# Reshaping a minibinder against a Pseudomonas DUF3077 protein

The target was a DUF3077 domain-containing protein from Pseudomonas.

Target sequence: MYKVTPNPPNDPNLALDQAQPPSSSLFSVTDDASSEMLIANSYETFSSVTALLLDLSDELTGKQRDVALAIHQLSELSVLLVDKLMARESASTVS

Starting binder: DEEIKERLRRALELLKRIAVVLKRNADDDDDDDDEELLSIFKGNAKLFAYAAKELLGDDFDVDEYIYFIDNI

Co-folded model of the target and the binder:
Amino acid sequence: MYKVTPNPPNDPNLALDQAQPPSSSLFSVTDDASSEMLIANSYETFSSVTALLLDLSDELTGKQRDVALAIHQLSELSVLLVDKLMARESASTVS
Amino acid sequence: DEEIKERLRRALELLKRIAVVLKRNADDDDDDDDEELLSIFKGNAKLFAYAAKELLGDDFDVDEYIYFIDNI
């Protein structure tokens, strides 16, 4: 009697298969005050700053490198805070 | 580089706009969680501005930015 259980492949080398790349709003620079557009623009901008500063920090030295890494961390925090804003906006709408 | 400076200026503007939204939310419902989120966000925005000043230099008036954040 044999019993072969297929291992479900856990995907350890693909860290971003659940990433949300909302990269469709390349022209939305309008001054519209809607919270949804503000949140989307903020995600795009902070994600861009985060990636550019991490890459740039490899080319910088001294104080400028330290500052770039600090802004990188602050940009990541900004994304987390925008996430909390979005979650509260969704909850308020339901209520 | 000029590209990163442009991105930083845009980020600073968005931080101001988010702060205004958070202030409006906190004023509307007087919820302790909304006040805490606003407080944390204002701190993050001010630190971001000080750090960005180091890369932007004289093109960015950090004192005016801080004043805005503190007086929304």

Every structure and binding outcome described here was computed rather than measured.

## Candidate 1

The starting binder, as the first incumbent, received A11->V + L14->S + L55->H. In its first helix, A11 lay against target F46, and L14 against target N41 and T45. In its second, L55 met target V67 and I71.

Predicted binding was greatly reduced. The candidate could not be placed reliably on the target, so any explanation was tentative, but exchanging leucines for polar residues may have weakened the packing of both helices.

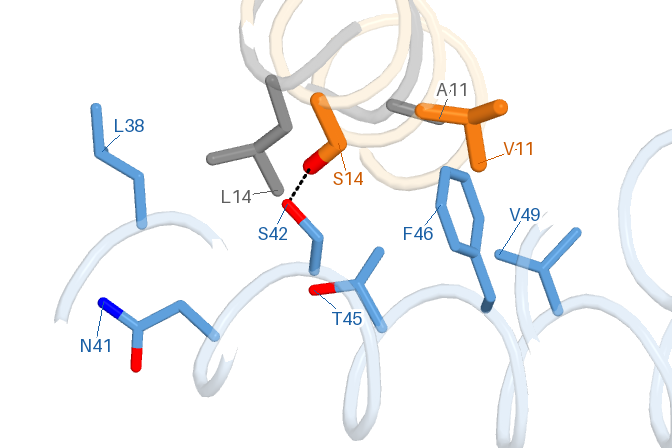
Binder A11->V + L14->S near target N41, T45 and F46, with old side chains gray, new ones orange and target residues blue. Each close-up shows one of several predicted models, with close polar atoms joined by dashes; the text counts only contacts that most of the models share.

## Candidate 2

In V21->P + D34->S + E54->R, the valine had only grazed the target, whereas the acids had formed salt bridges, D34 with target R88 and E54 with target K63.

The combination was expected to hurt badly, and no dependable binding arrangement emerged. Proline may have distorted the first helix, while arginine could have been repelled by target K63.

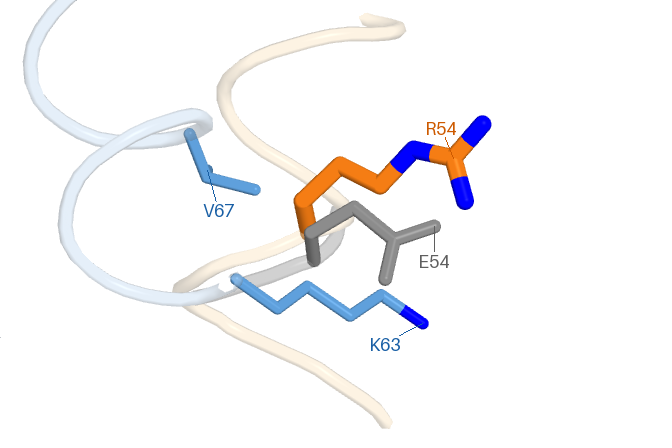
Binder E54->R beside target K63 and V67.

## Candidate 3

Next came V21->K + D33->E + N44->R. Binder V21 had made little contact, D33 had paired with target R88, and N44 had hydrogen-bonded to target S78 while resting against L77 and L81.

These replacements were predicted to diminish binding sharply. The new contacts were uncertain, but a long, charged arginine plausibly fitted poorly where asparagine had reached a serine among leucines.

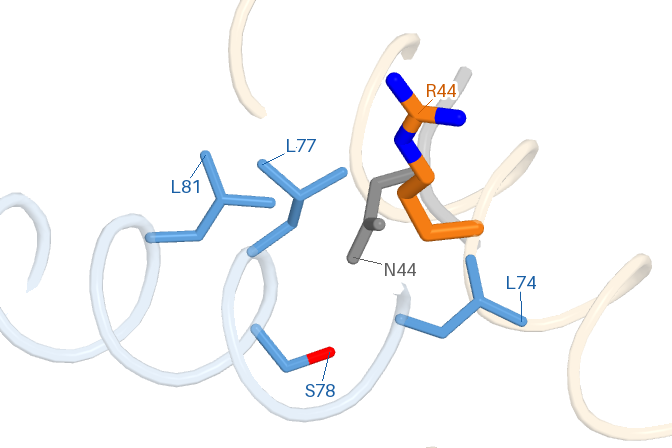
Binder N44->R among target L74, L77, S78 and L81.

## Candidate 4

L15->I + L37->V + E54->Y altered leucines that had touched target F46 and K84, respectively, and the glutamate next to target K63 and V67.

The set was predicted to be very harmful and gave no trustworthy complex. Isoleucine and valine branch close to the backbone and favor helices less than leucine does, which may have contributed.

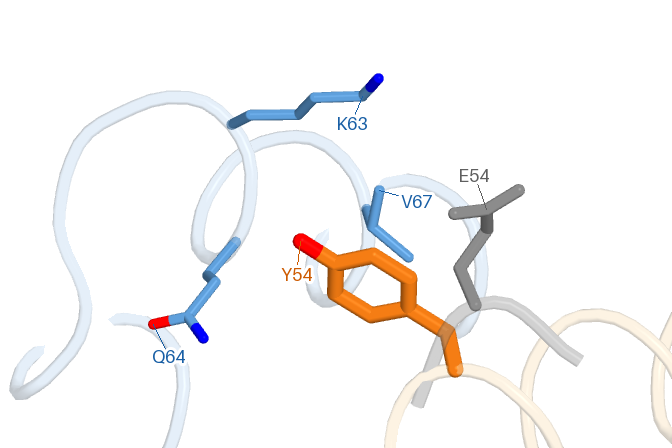
Binder E54->Y with target K63, Q64 and V67.

## Candidate 5

Before L22->I + A51->R + E54->L, binder L22 had leaned on target L85, A51 on target I71, and E54 on target V67 while pairing with K63.

Predicted binding was reduced, with the binder's placement left in doubt. One possibility was that the hydrophobic surface around target I71 could not accommodate arginine in place of a small alanine.

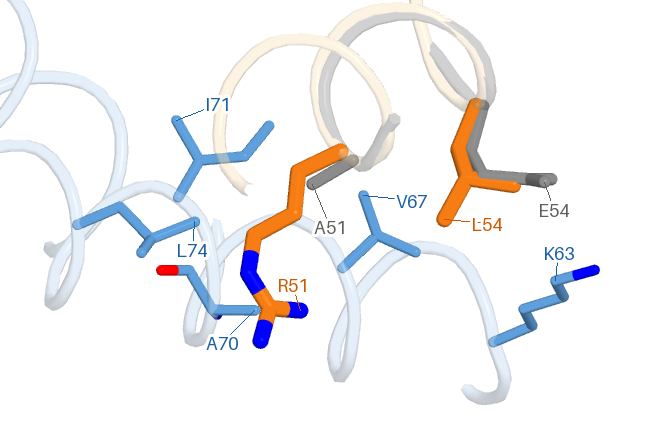
Binder A51->R + E54->L, overlaid on the earlier design's pose, near target K63, V67 and I71.

## Candidate 6

This candidate carried R7->D + I18->V + A52->L. Binder R7 had lain along target L52, I18 had contacted target L38 and F46, and A52 had just reached target I71.

A large drop in binding was predicted, and no reliable structure showed why. Shortening the first-helix residues may have removed packing, or the added leucine may have crowded its neighbors.

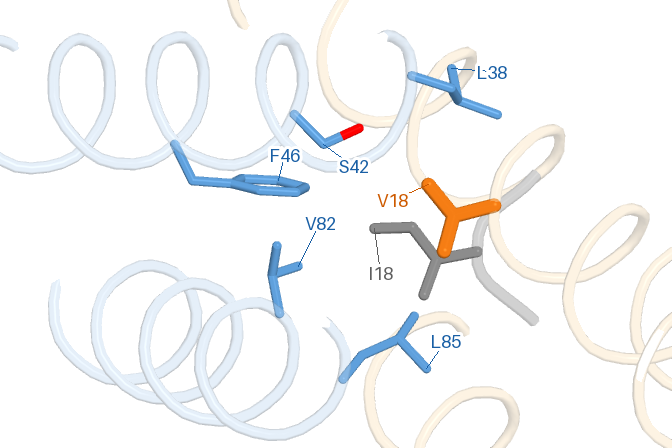
Binder I18->V near target L38, S42 and F46.

## Candidate 7

D33->K + A52->F + E54->L replaced the acidic partners of target R88 and K63, along with the alanine skimming target I71.

The trio was expected to hurt severely, and the starting binder remained the incumbent. No convincing complex was obtained, though lysine near target R88 suggested repulsion and the phenylalanine might have lacked room.

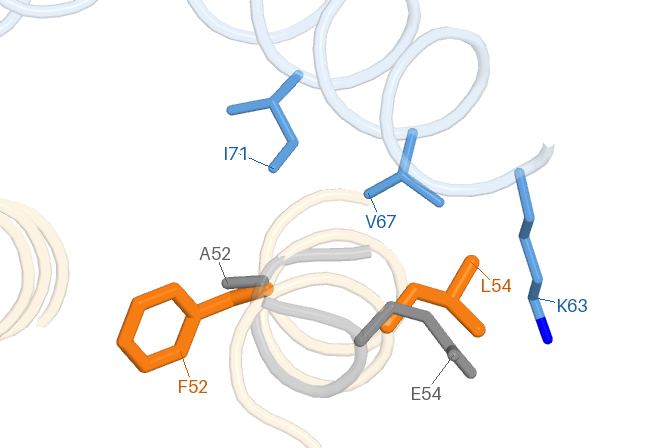
Binder A52->F + E54->L, superimposed on the earlier design's pose, with target K63, V67 and I71.

## Candidate 8

V21->Y + N25->R changed neighboring turns of the first helix. Both residues had only brushed target L85 and E89, with V21 also just reaching target S35 and L38.

The pair was predicted to boost binding greatly, and this candidate became the incumbent. Binder Y21 settled against target S35, L85 and E89 and hydrogen-bonded to E89. Binder R25 formed a salt bridge with that same glutamate, despite lying near the positive target R88. Longer side chains with suitable polar tips apparently engaged an underused patch, although their separate contributions were unknown.

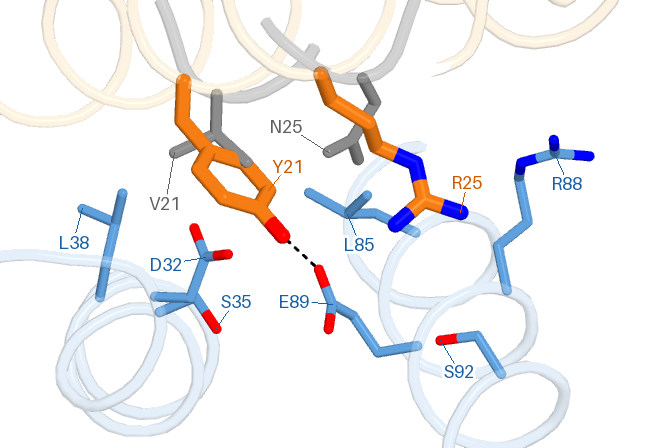
Binder V21->Y + N25->R with target S35, L85, R88 and E89.

## Candidate 9

The new incumbent received Y21->I + D34->R. Its tyrosine had hydrogen-bonded to target E89, and its aspartate had paired with target R88.

Predicted binding fell steeply, and the complex could not be modelled with confidence. Isoleucine has no side-chain hydrogen-bond donor, and reversing the charge probably turned attraction to target R88 into repulsion.

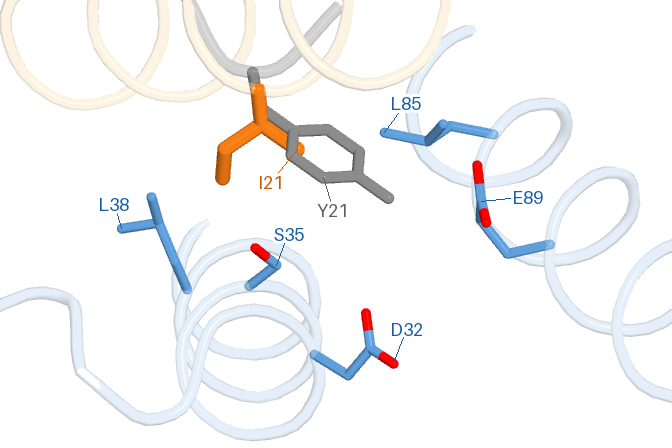
Binder Y21->I near target S35, L85 and E89.

## Candidate 10

R7->S + R17->V exchanged arginines in the first helix. In the incumbent, R7 hydrogen-bonded to target S48 and lay on L52, while R17 touched target L38.

The changes were predicted to be harmful. Binder V17 kept the contact with target L38, but S7 scarcely reached the surface. Serine was probably too short to supply either the packing of arginine's stem or the hydrogen bond at its tip.

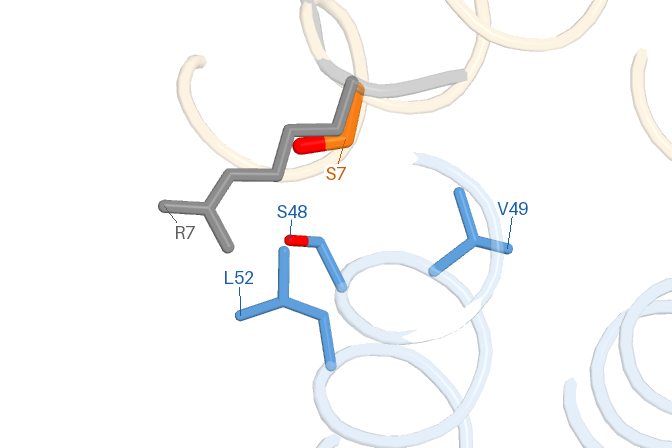
Binder R7->S beside target S48, V49 and L52.

## Candidate 11

The replacements were L14->Y + F41->Y + E54->L. Binder L14 had covered target S42, T45 and F46, F41 had met target L81 and V82, and E54 had engaged target K63 and V67.

Together they were predicted to diminish binding substantially. Binder Y14 reached target L38 and N41 but left F46, and Y41 added hydrogen bonds to the target backbone at L81 and V82. The salt bridge to target K63 vanished, as did the one from binder D31 to target R88. The added contacts apparently could not repay these combined losses.

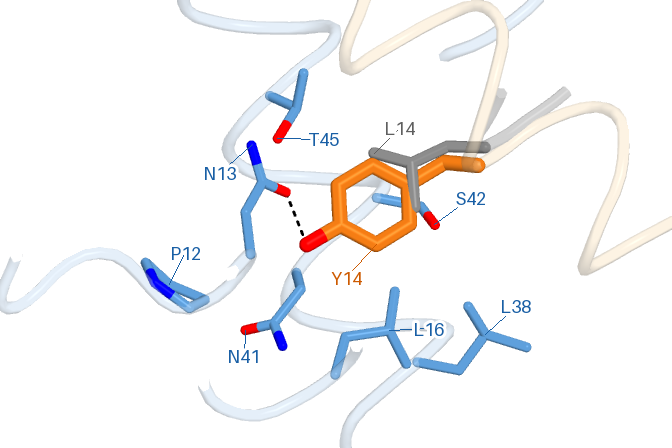
Binder L14->Y among target L38, N41, S42 and T45.

## Candidate 12

In I4->L + R25->Y + F41->Y, the isoleucine had touched target L56, the arginine had paired with target E89, and the phenylalanine had rested on target L81 and V82.

Predicted binding was much reduced. Binder L4 shifted to target L52 and L53, Y25 lay against target R88 without a salt bridge, and Y41 held only target L81. Losing the charge pair, along with packing elsewhere on target F46, I71 and L85, was a likely cause.

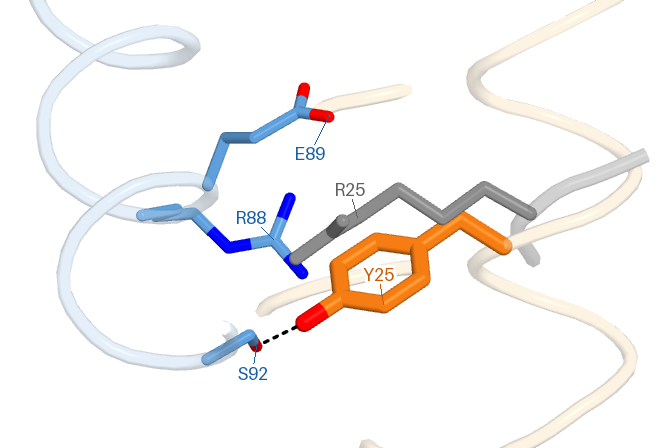
Binder R25->Y with target R88, E89 and S92.

## Candidate 13

R25->Y + F48->T again replaced the arginine partner of target E89, this time with the phenylalanine that spanned target I71, L74 and S75.

This pairing was predicted to be highly harmful. Neither new side chain made more than glancing contact, and binder D31 and D33 lost their salt bridges to target R88. Threonine probably left a hydrophobic patch underfilled, compounding the loss of charge pairing.

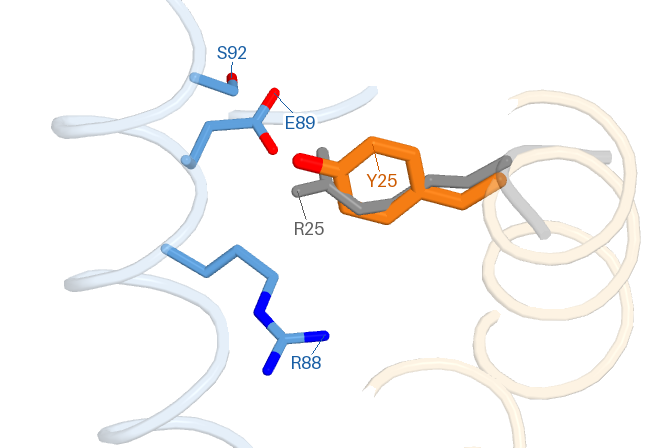
Binder R25->Y beside target R88 and E89.

## Candidate 14

This candidate combined Y21->L + D28->E + N44->I. Binder Y21 had hydrogen-bonded to target E89, and N44 to target S78 and the backbone of L74. Binder D28 had no consistent partner.

The set was expected to hurt greatly. Binder L21 touched target S35 and L38, I44 touched target L81, and E28 remained unengaged. Hydrophobic contact seemed a poor substitute for the hydrogen bonds removed from both helices.

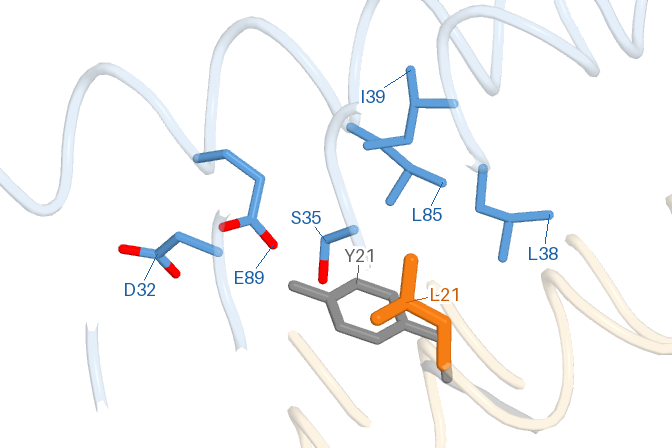
Binder Y21->L near target S35, L38 and E89.

## Candidate 15

R7->H + R17->Q + Y21->L ran along the first helix. Binder R7 and Y21 had hydrogen-bonded to target S48 and E89, respectively, and R17 had rested on target L38.

The outcome was a large reduction in predicted binding. Binder H7 still met target L52 and Q17 still met target L38, but L21 made only faint contact. Both hydrogen bonds were gone, making positions 7 and 21 the likelier sources of the loss.

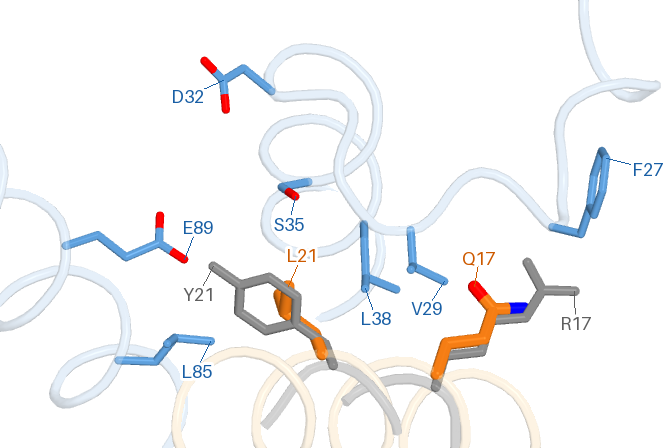
Binder R17->Q + Y21->L with target S35, L38, L85 and E89.

## Candidate 16

In L15->F + I18->L + Y21->L, binder L15 and I18 had shared target F46, with I18 also meeting target L38. Binder Y21 had contacted target S35, L85 and E89.

The replacements were predicted to diminish binding, even though some packing spread: binder F15 reached target S78, and L18 and L21 reached target I39. Losing the hydrogen bond to target E89, plus binder D33's salt bridge to target R88, may have outweighed those gains.

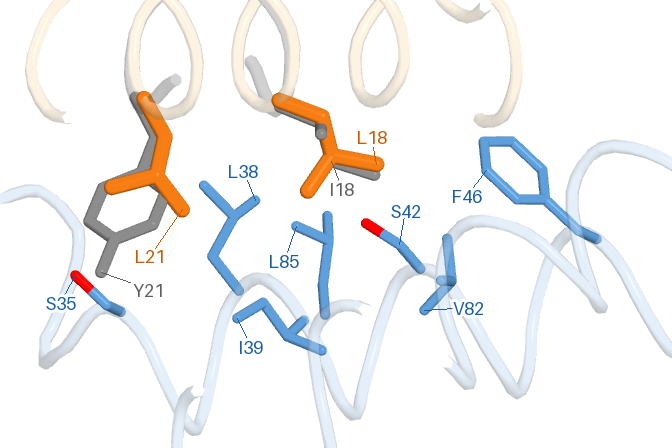
Binder I18->L + Y21->L among target S35, L38, I39 and F46.

## Candidate 17

Candidate 8, still the incumbent, received D1->S + R17->Q + L55->F. Binder D1 had no lasting contact, R17 had touched target L38, and L55 had lain against target V67 and I71.

Predicted binding was improved, and all three replacements were carried forward. Binder S1 stayed free and Q17 kept to target L38, while F55 added target L56, L60, Q64 and A68 to the leucine's partners. A ring filling this largely hydrophobic recess was the most visible explanation, but it was not tested alone.

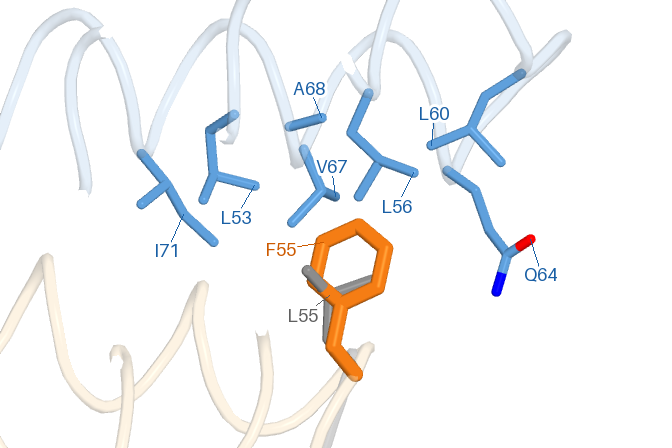
Binder L55->F amid target L56, L60, Q64, V67, A68 and I71.

## Candidate 18

A11->Q + I40->E + E54->Q followed. Binder A11 had touched target F46, I40 had touched target L81, and E54 had paired with target K63 while contacting Q64 and V67.

The combination was predicted to be helpful and became the incumbent. Binder Q11 lay along target F46 and V49 and hydrogen-bonded to S75 and S78. Binder E40 retained target L81 and gained a salt bridge to K84, whereas Q54 kept only target V67. The new polar partnerships plausibly outweighed any cost of giving up target K63.

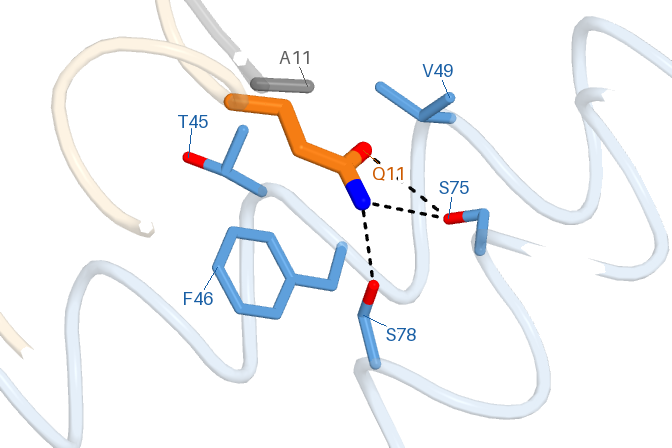
Binder A11->Q with target F46, V49, S75 and S78.

## Candidate 19

Q11->A + Y21->V + Q54->E restored starting residues. In the incumbent, Q11 hydrogen-bonded to target S75 and S78, Y21 hydrogen-bonded to target E89, and Q54 touched target V67.

The reversal was expected to hurt, so the incumbent stood. Binder A11 retained only target F46, V21 hardly met the surface, and E54 regained its salt bridge to target K63. That bridge apparently could not compensate for the lost hydrogen bonds and packing.

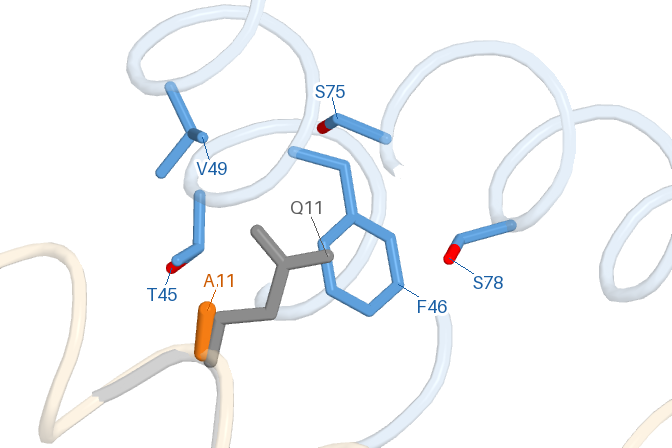
Binder Q11->A near target F46, V49, S75 and S78.

## What the predictions favor

Candidate 18 was the best design overall, with a confidently modelled interface and predicted binding greatly improved over the start. It carried D1->S + A11->Q + R17->Q + V21->Y + N25->R + I40->E + E54->Q + L55->F.

Final binder: SEEIKERLRRQLELLKQIAVYLKRRADDDDDDDDEELLSEFKGNAKLFAYAAKQFLGDDFDVDEYIYFIDNI

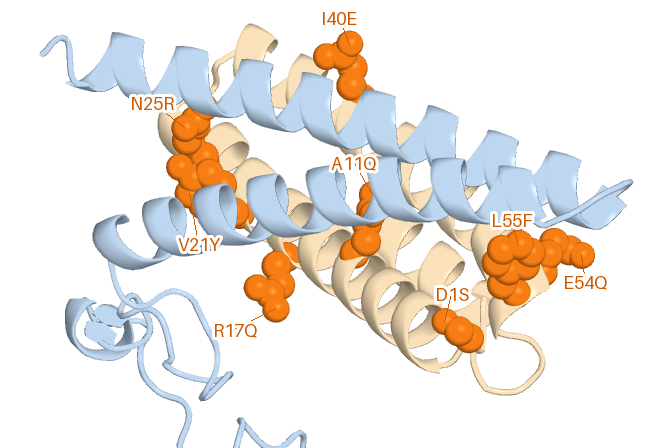
The whole final complex, with the target pale blue, the binder pale orange and side chains that differ from the start as orange spheres.

Because replacements always came in groups, preferences at single positions remained inferences. The predictions favored a hydrophobic binder face, with L14, L15 and I18 around target F46, F41 on target L81 and V82, and F48, a small A51 and an aromatic F55 around target I71.

They also favored polar side chains that reached specific partners: binder R7 for target S48, Q11 for target S75 and S78, N44 for target S78, and Y21 and R25 for target E89. Acids at binder positions 31, 33 and 34 suited target R88, and one at 40 suited target K84, while the salt bridge to target K63 appeared dispensable.

The predictions disfavored combinations that made binder positions 33 or 34 positive, put proline in the first helix, enlarged binder A51 or A52, shrank F48, or traded the hydrogen bonds of Y21 and N44 for purely hydrophobic contact.